Mutating a nanobody against 2-hydroxy-3-oxopropionate reductase

The target is 2-hydroxy-3-oxopropionate reductase from Pseudomonadota: MGPHGAGQLAKLANQMIVGITIGAVAEALLLAERGGADPAKVREALRGGFADSRILEVHGQRMVERDFAKRAAITVQIKDLRNALTTGAELGFDAPITQLFEQLYRSAADHGWADADHAGLWLELARRNGMK

The starting nanobody, numbered sequentially and not by an antibody scheme, is: QVQLVESGGGLVQAEGSLRLSCLVSGDIFELAALGWYRQAPGKQREFVARIVSDRNTNYADSVRGRFTISKDNSKKTLYLQMGSLQPEDTAVYYCRLGLIKSYWGQGTQVTVSS

Predicted starting complex, target first:
């Protein structure tokens, strides 16, 4: 099994999927809102389909309500994704999606949202698109 | 550095109307969730209404249809239009701004006499 146990690898996979899915949900809801849709109704319409997830349910609700009070900080998300990238490098594995999202979360922290909930990646994506 | 100042409270007769205002300083007004809460003597503070955008508002059941929340981004002012007021609406009304942290105003008293 190499120098990393199966439990540690499962945790890294979880953190990659959580961090990436938060960004996917945020970007999709922002795009829909830019186009004139109500993000709350879009979120509801996606539930039960292939785009549905625990992240759409929980973190998507935080985005719709713009409630980014800390439950799991962006700084923690950065650390978790960086751990995944470090482990990937040790295994000779290229994780371009994880690399992109680590950079996005870091950008969010640089713009003052380090202590926001990790659903607050939404704020960085909104900033990049001039949404106020 | 975010400051919230409520105004517009006062004494009003039952079935009357009142408009509360909340002037917000700071640069996150347009992005934040804005809301009104109220607290009657001896009771817990309770939610009244929240606005994120013109298309994203929520109301407590006890005020739905009687109260309207709105905002003016250019004036950085949040409003609560209160109609069909009843004595049970008597409370201190607080303005709230939330995004990452919650910020609260000092409150404005609304008293509804019978």
């Amino acid at each position: 099994m190499g120098p990393h146990g199966a439990g540690q690898l499962a945790k890294l996979a979880n953190q990659m999927i959580v961090g990436i899915t938060i960004g996917a949900v945020a970007e999709a809801l922002l795009l829909a809102e830019r186009g004139g849709a109500d993000p709350a109704k879009v979120r509801e319409a996606l539930r039960g389909g292939f785009a549905d997830s625990r992240i759409l349910e929980v973190h998507g609700q935080r985005m719709v309500e713009r409630d980014f009070a800390k439950r799991a900080a962006i700084t923690v998300q950065i650390k978790d994704l960086r751990n995944a990238l470090t482990t990937g490098a040790e295994l000779g594995f290229d994780a371009p999606i994880t690399q992109l999202f680590e950079q996005l979360y870091r950008s969010a922290a640089d713009h003052g949202w380090a202590d926001a909930d990790h659903a607050g990646l939404w704020l960085e994506l909104a900033r990049r698109n001039g949404m106020k | 550095q975010v400051q919230l100042v409520e105004s517009g409270g006062g004494l009003v007769q039952a079935e009357g109307s009142l408009r509360l205002s909340c002037l917000v300083s700071g640069d996150i007004f347009e992005l934040a969730a804005l809301g009104w809460y109220r607290q009657a003597p001896g009771k817990q503070r309770e939610f009244v209404a929240r606005i994120v955008s013109d298309r994203n508002t929520n109301y407590a059941d006890s005020v739905r249809g009687r109260f309207t929340i709105s905002k003016d981004n250019s004036k950085k002012t949040l409003y609560l239009q209160m109609g069909s007021l009843q004595p049970e609406d008597t409370a201190v009304y607080y303005c709230r701004l939330g995004l990452i942290k919650s910020y609260w105003g000092q409150g404005t008293q609304v008293t509804v006499s019978s």

All structures and effects described here come from comparing computed predictions, not from measurement.

Variant 1. I100V shortens the binder's Ile100, a CDR3 residue that rests against target Trp113, Ala116 and Leu123. Predicted binding under I100V is improved over the starting design. Val100 keeps Trp113 and Ala116 but no longer reaches Leu123, so the smaller branched side chain may simply fit this hydrophobic patch more comfortably. This variant becomes the template, the best design so far and the one on which new mutations are made.

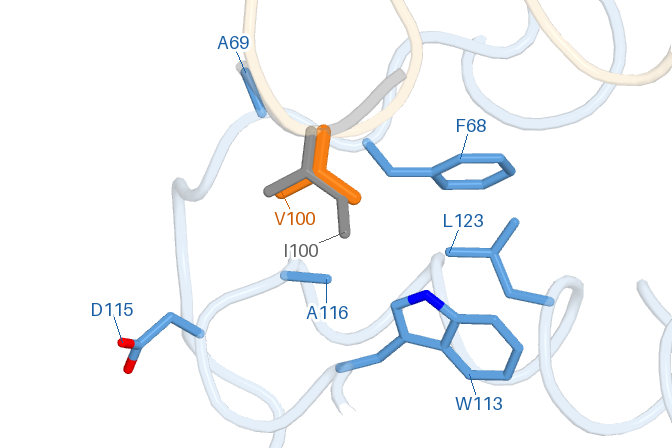
I100V, with the old side chain gray, the new one orange, and target residues including Trp113, Ala116 and Leu123 blue. These views use one predicted model apiece and draw its polar contacts as dashes; the text goes by what most predictions agree on, which may be fewer bonds.

Variant 2. A32Y+V52H+L99D alters all three CDRs. Binder Ala32 grazes target Arg66 and Val52 packs against it, while Leu99 contacts target Phe68 and Leu123 and shares a backbone hydrogen bond with Phe68. The computed verdict is greatly reduced binding, and the template stands. No reliable pose emerges. Burying a carboxylate among nonpolar residues is probably costly, though the two new rings could also crowd Arg66.

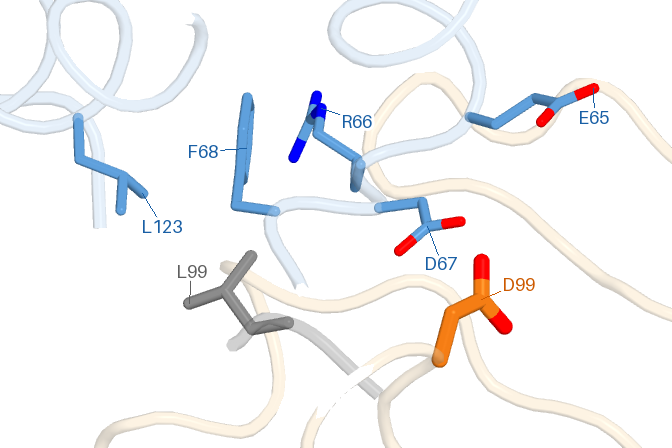
L99D overlaid on the template's pose, near target Arg66, Phe68 and Leu123.

Variant 3. A33S+L99Q replaces the same leucine together with binder Ala33, which lightly touches target Glu65 and Arg66. After these mutations, the binder is expected to roughly match the template in affinity, and neither is kept. Gln99 stops packing against target Phe68 but retains the backbone bond, adds another to Ala69 and still touches Leu123. Nearby, binder Glu30 gains a salt bridge to target Lys132. The new interactions may offset the lost packing.

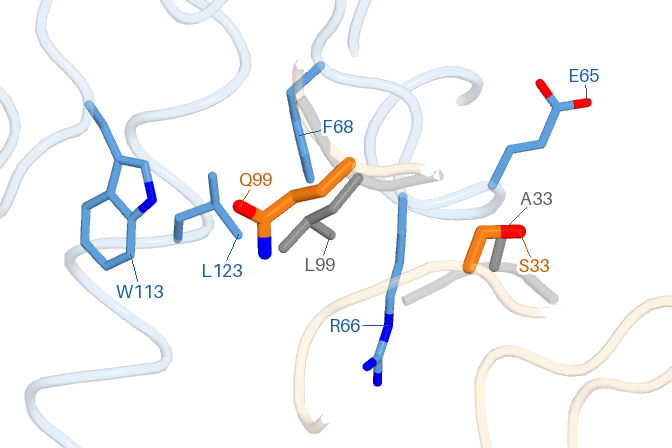
A33S+L99Q with target Glu65, Arg66, Phe68, Trp113 and Leu123.

Variant 4. T57I+G98S changes Thr57 in CDR2, which has no stable target contact, and Gly98 in CDR3, which skims target Arg66. This variant is predicted to bind more tightly than the template and replaces it. Neither new side chain adds a contact, but binder Arg50 now forms a salt bridge with target Glu65 and a hydrogen bond to its backbone. The benefit seems indirect, perhaps through loop positioning, and cannot be assigned to either mutation alone.

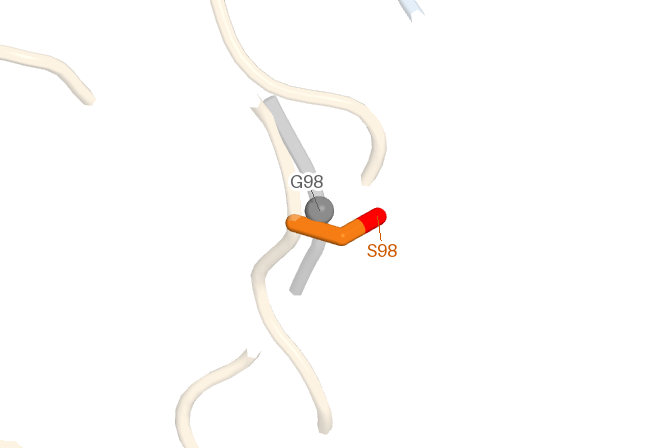
G98S, with no target residue near enough to be drawn.

Variant 5. L99W enlarges binder Leu99, which in the current template nestles among target Arg66, Phe68, Trp113 and Leu123. Introduced into the binder, it severely compromises predicted affinity and is discarded. The nanobody can no longer be placed with confidence. Since tryptophan is also hydrophobic, the likely problem is size: an indole may not fit while the backbone stays bonded to Phe68.

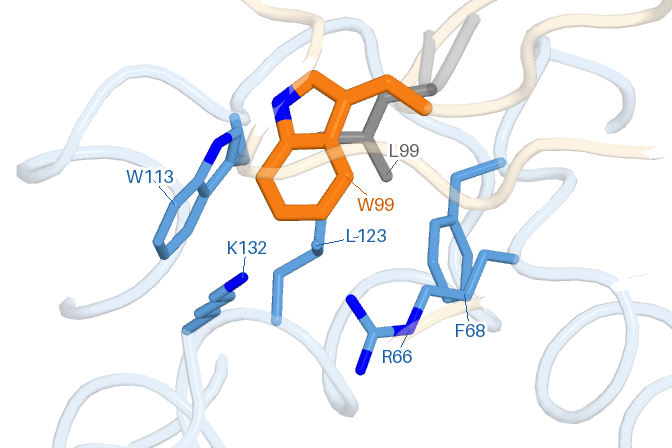
L99W among target Arg66, Phe68, Trp113 and Leu123.

Variant 6. I28M+E30P+V100F replaces binder Ile28, which brushes target Trp113; Glu30, whose backbone bonds to target Arg66; and Val100, which lies on target Trp113 and Ala116. Carrying these mutations, the binder is predicted to bind worse than the template, which is retained. Met28 makes no lasting contact, Pro30 trades the hydrogen bond for packing on target Lys132, and Phe100 adds target Phe68. Extra contact evidently guarantees nothing, and either a stiffened CDR1 or the bulk at position 100 may outweigh it.

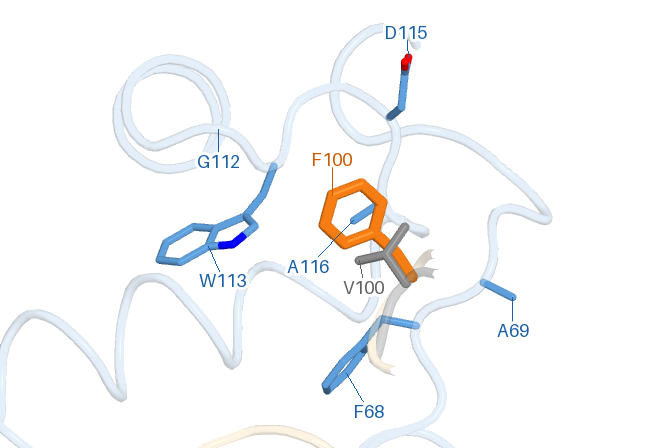
V100F beside target Phe68, Trp113 and Ala116.

Variant 7. E30V+A33Y+R55V changes binder Glu30 and Ala33, both next to target Arg66, and Arg55 in CDR2, which bonds to the backbone of target Gly36 and leans on Asp38. Modelled binding under these mutations is badly impaired, so they are dropped. With no dependable pose, the cause is uncertain. Valine cannot reproduce arginine's side-chain hydrogen bond or its charge beside Asp38, and tyrosine may be too large for position 33.

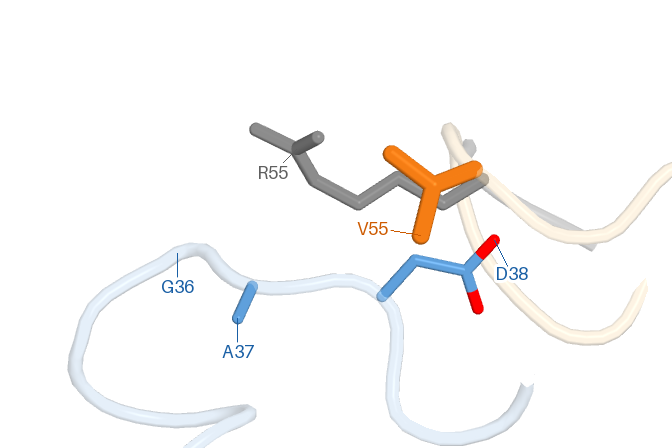
R55V next to target Gly36, Ala37 and Asp38.

Variant 8. L31Y+V52F+L99Y puts aromatic rings at three aliphatic positions. Leu31 in CDR1 packs against target Trp122, Met131 and Lys132 and bonds through its backbone to Arg66, which binder Val52 and Leu99 also touch. The predicted verdict is sharply reduced binding, leaving the template unchanged. The complex has no trustworthy arrangement. Overfilling is plausible, as with L99W, but the three effects cannot be separated.

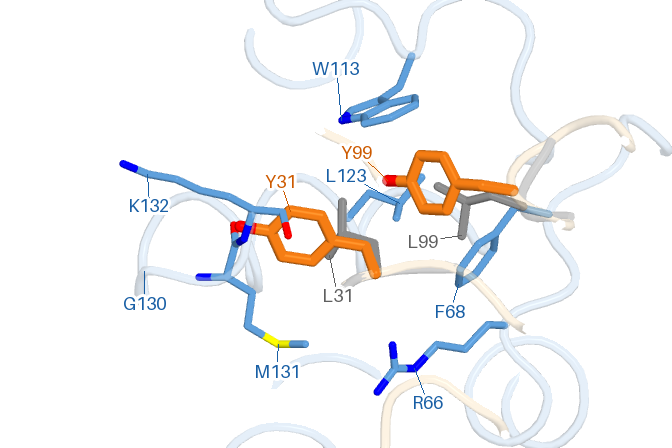
L31Y+L99Y superposed on the template's pose, with target Arg66, Phe68, Leu123 and Met131.

Variant 9. A32Y+V52T revisits two binder neighbors of target Arg66: Ala32, at the edge of contact, and Val52, packed against it. After these mutations, the binder shows a large predicted loss in affinity, and the template stays. Its placement is unresolved. Threonine has nearly valine's shape but puts a hydroxyl where a methyl group was, which may weaken packing. Tyr32, shared with variant 2, is an equally reasonable suspect.

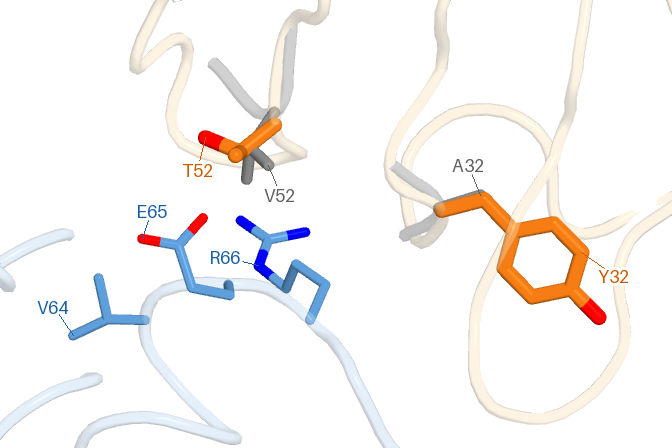
A32Y+V52T set onto the template's pose beside target Val64, Glu65 and Arg66.

Variant 10. V100I restores the binder's original isoleucine where valine contacts target Trp113 and Ala116. This variant is computed to bind less tightly than the template, so valine remains. Ile100 touches the same two residues, but binder Arg50 loses both links to target Glu65, and Leu31 loses target Met131. The result agrees with variant 1 and suggests that one extra carbon can shift how the whole nanobody sits.

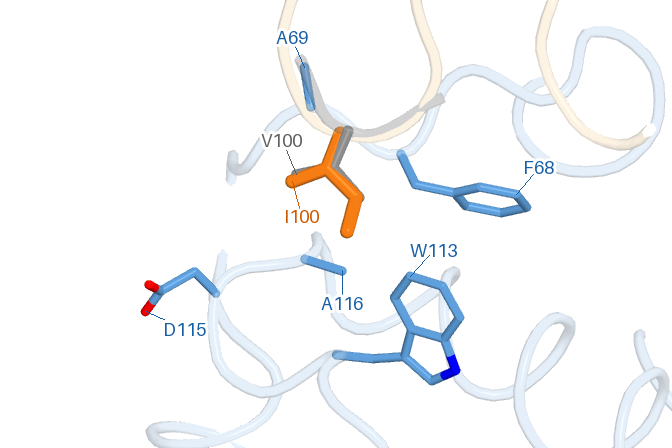
V100I with target Phe68, Trp113 and Ala116.

Variant 11. S53N+I57T changes two CDR2 residues that have no persistent target contact. Introduced into the binder, the pair leaves predicted affinity about the same and is not adopted. Asn53 just reaches target Glu33, Pro39 and Arg66, while Thr57 stays out of contact. The salt bridge from binder Arg50 to target Glu65 disappears, so it is either dispensable or compensated here.

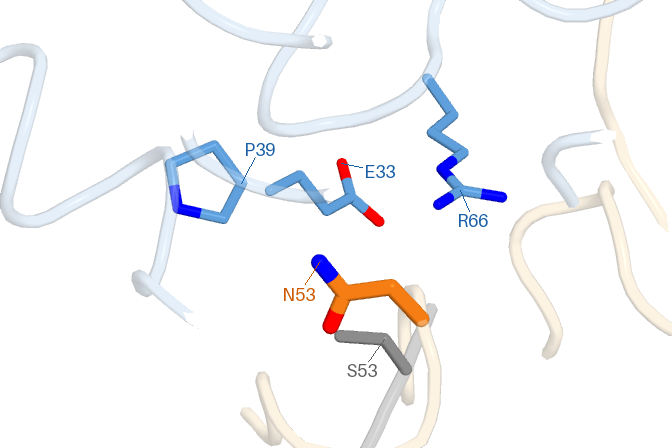
S53N near target Glu33, Pro39 and Arg66.

Variant 12. D27I removes the negative charge of Asp27 in CDR1, which only brushes target Lys132. Carrying D27I, the binder is expected to bind worse than the template, and aspartate is kept. Ile27 finds no stable partner, while binder Glu30 gains packing on Lys132. These contacts do not explain the loss, although a weaker electrostatic attraction to the lysine might.

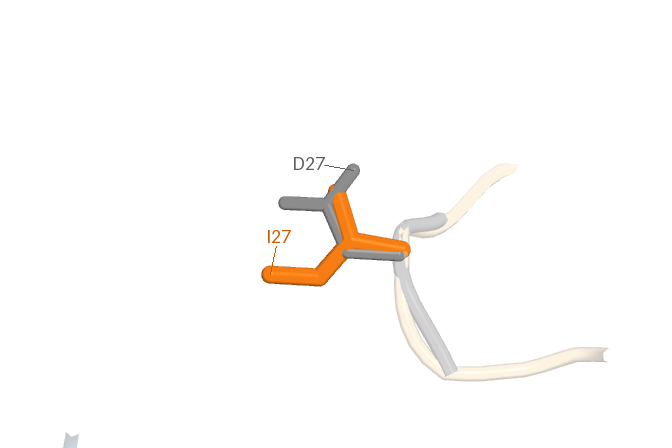
D27I, with no target residue within drawing range.

Variant 13. L31Y+R50H+V52E replaces binder Leu31, beside target Trp122; Arg50, paired with target Glu65; and Val52, against target Arg66. Predicted binding under this combination is heavily impaired, and the template holds. No convincing pose is found. Removing a positive charge and adding a negative one near Glu65 could produce repulsion, and Tyr31 may also be too bulky.

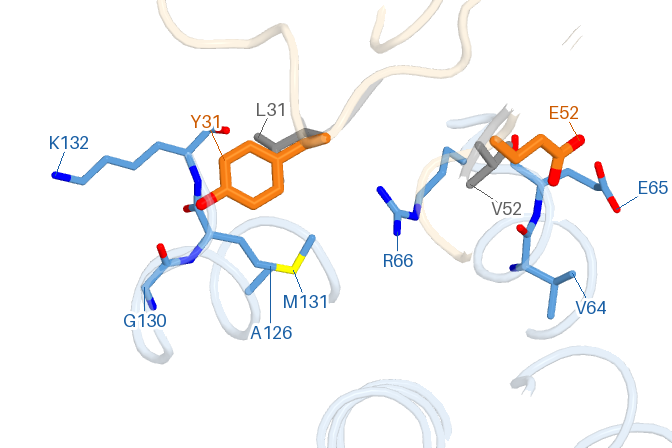
L31Y+V52E overlaid on the template's pose, with target Glu65, Arg66, Met131 and Lys132.

Variant 14. E30D+S53T+K101R makes three conservative substitutions. Binder Glu30 bonds through its backbone to target Arg66, whereas Ser53 and Lys101 have no steady partner on the target. The computed verdict is improved binding, and this variant becomes the template. Asp30 packs on target Lys132 in place of that bond, Thr53 grazes Arg66, and Arg101 remains out of contact. These small shifts neither clearly explain the gain nor single out one mutation.

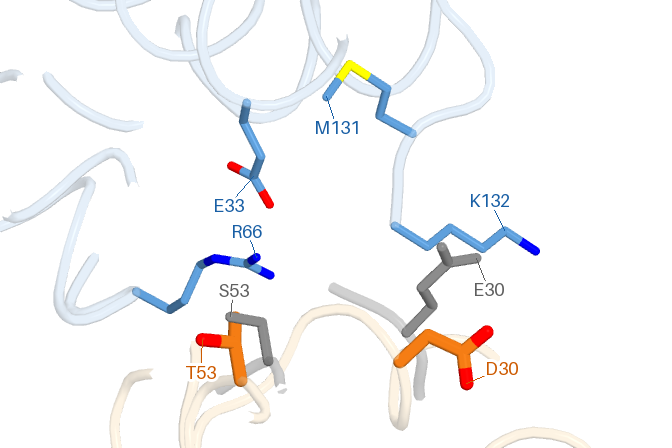
E30D+S53T with target Glu33, Arg66, Met131 and Lys132.

Variant 15. V52P+R55Q alters CDR2, where Val52 now packs against target Glu65 and Arg66, and Arg55 engages target Gly36 and Asp38. After these mutations, predicted affinity falls far below that of the template, which is kept. Pro52 retains only Glu65, while Gln55 loses the Gly36 hydrogen bond and scarcely meets Asp38. CDR2 probably loosens its hold on two target segments at once.

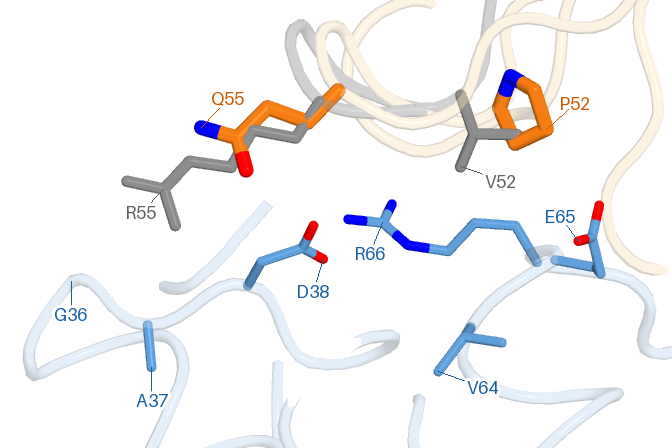
V52P+R55Q facing target Gly36, Asp38, Glu65 and Arg66.

Variant 16. L31D+N56K introduces charges at binder Leu31, now against target Trp122, Leu123 and Lys132, and at Asn56, which hydrogen-bonds to target Glu65 and the Val64 backbone. This variant is predicted to bind far less tightly than the template and is set aside. Its pose is too uncertain to read. Aspartate is probably costly to desolvate beside Trp122, and lysine may be too long to reproduce asparagine's bonds.

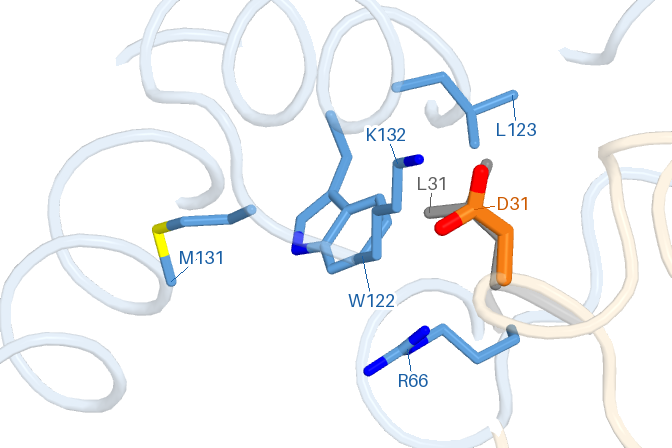
L31D placed on the template's pose, near target Arg66, Trp122, Leu123 and Lys132.

Variant 17. L31F+T53G+V100Y enlarges binder Leu31 and Val100, which lie against target Trp122 and Trp113 respectively, and removes the Thr53 side chain that skims target Arg66. Introduced into the binder, these mutations greatly compromise modelled affinity and are not kept. No well-defined complex results. The rings may crowd both hydrophobic patches, and glycine may make CDR2 more flexible.

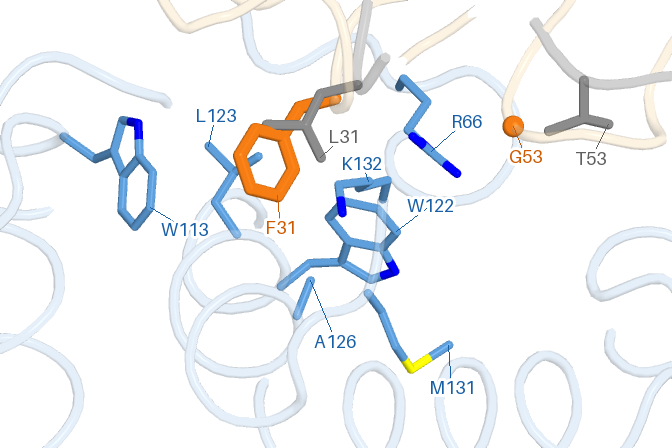
L31F+T53G with target Arg66, Trp122, Leu123 and Lys132.

The best design overall is variant 14, which carries E30D+S53T+T57I+G98S+I100V+K101R. Its interface is modelled with confidence, and it is predicted to bind far better than the starting nanobody.

Its sequence is: QVQLVESGGGLVQAEGSLRLSCLVSGDIFDLAALGWYRQAPGKQREFVARIVTDRNINYADSVRGRFTISKDNSKKTLYLQMGSLQPEDTAVYYCRLSLVRSYWGQGTQVTVSS

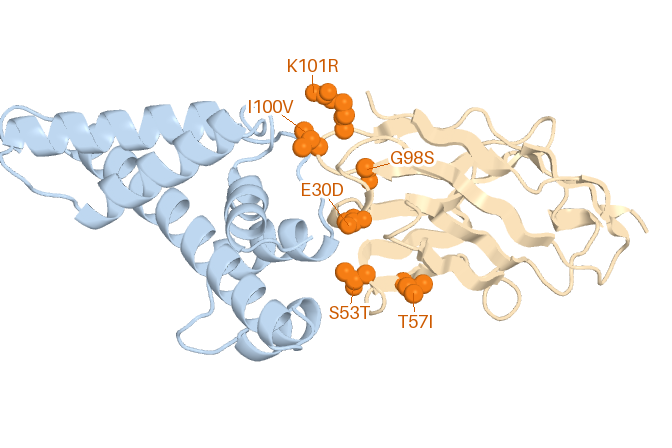
The final complex, with the target pale blue, the binder pale orange and the side chains that differ from the start as orange spheres.

Against this target, the predictions favor compact aliphatic side chains at the center of the interface. Binder Leu31 covers target Trp122, Leu123 and Lys132, and its backbone bonds to Arg66. Binder Val52 rests on target Glu65 and Arg66, while Leu99 fits among target Phe68, Trp113 and Leu123 and pairs its backbone with that of Phe68. Glutamine is tolerated at position 99, at least alongside A33S. At position 100, over target Trp113 and Ala116, valine is preferred to isoleucine in both backgrounds tested.

Around this center, the predictions favor polar partners: binder Arg50 and Asn56 for target Glu65 and its neighbor Val64, Arg55 for the target loop from Gly36 to Asp38, and acidic residues at binder positions 27 and 30 near target Lys132.

They disfavor tryptophan at binder position 99 and isoleucine at 27, each tested alone. With less certainty, because the evidence comes from combined mutations, they also argue against aromatic rings at binder positions 31 to 33, 52 and 100, carboxylates at 31, 52 and 99, and replacing Arg50, Arg55 or Asn56. The predicted gains come from trimming position 100 and making modest changes around an otherwise intact core.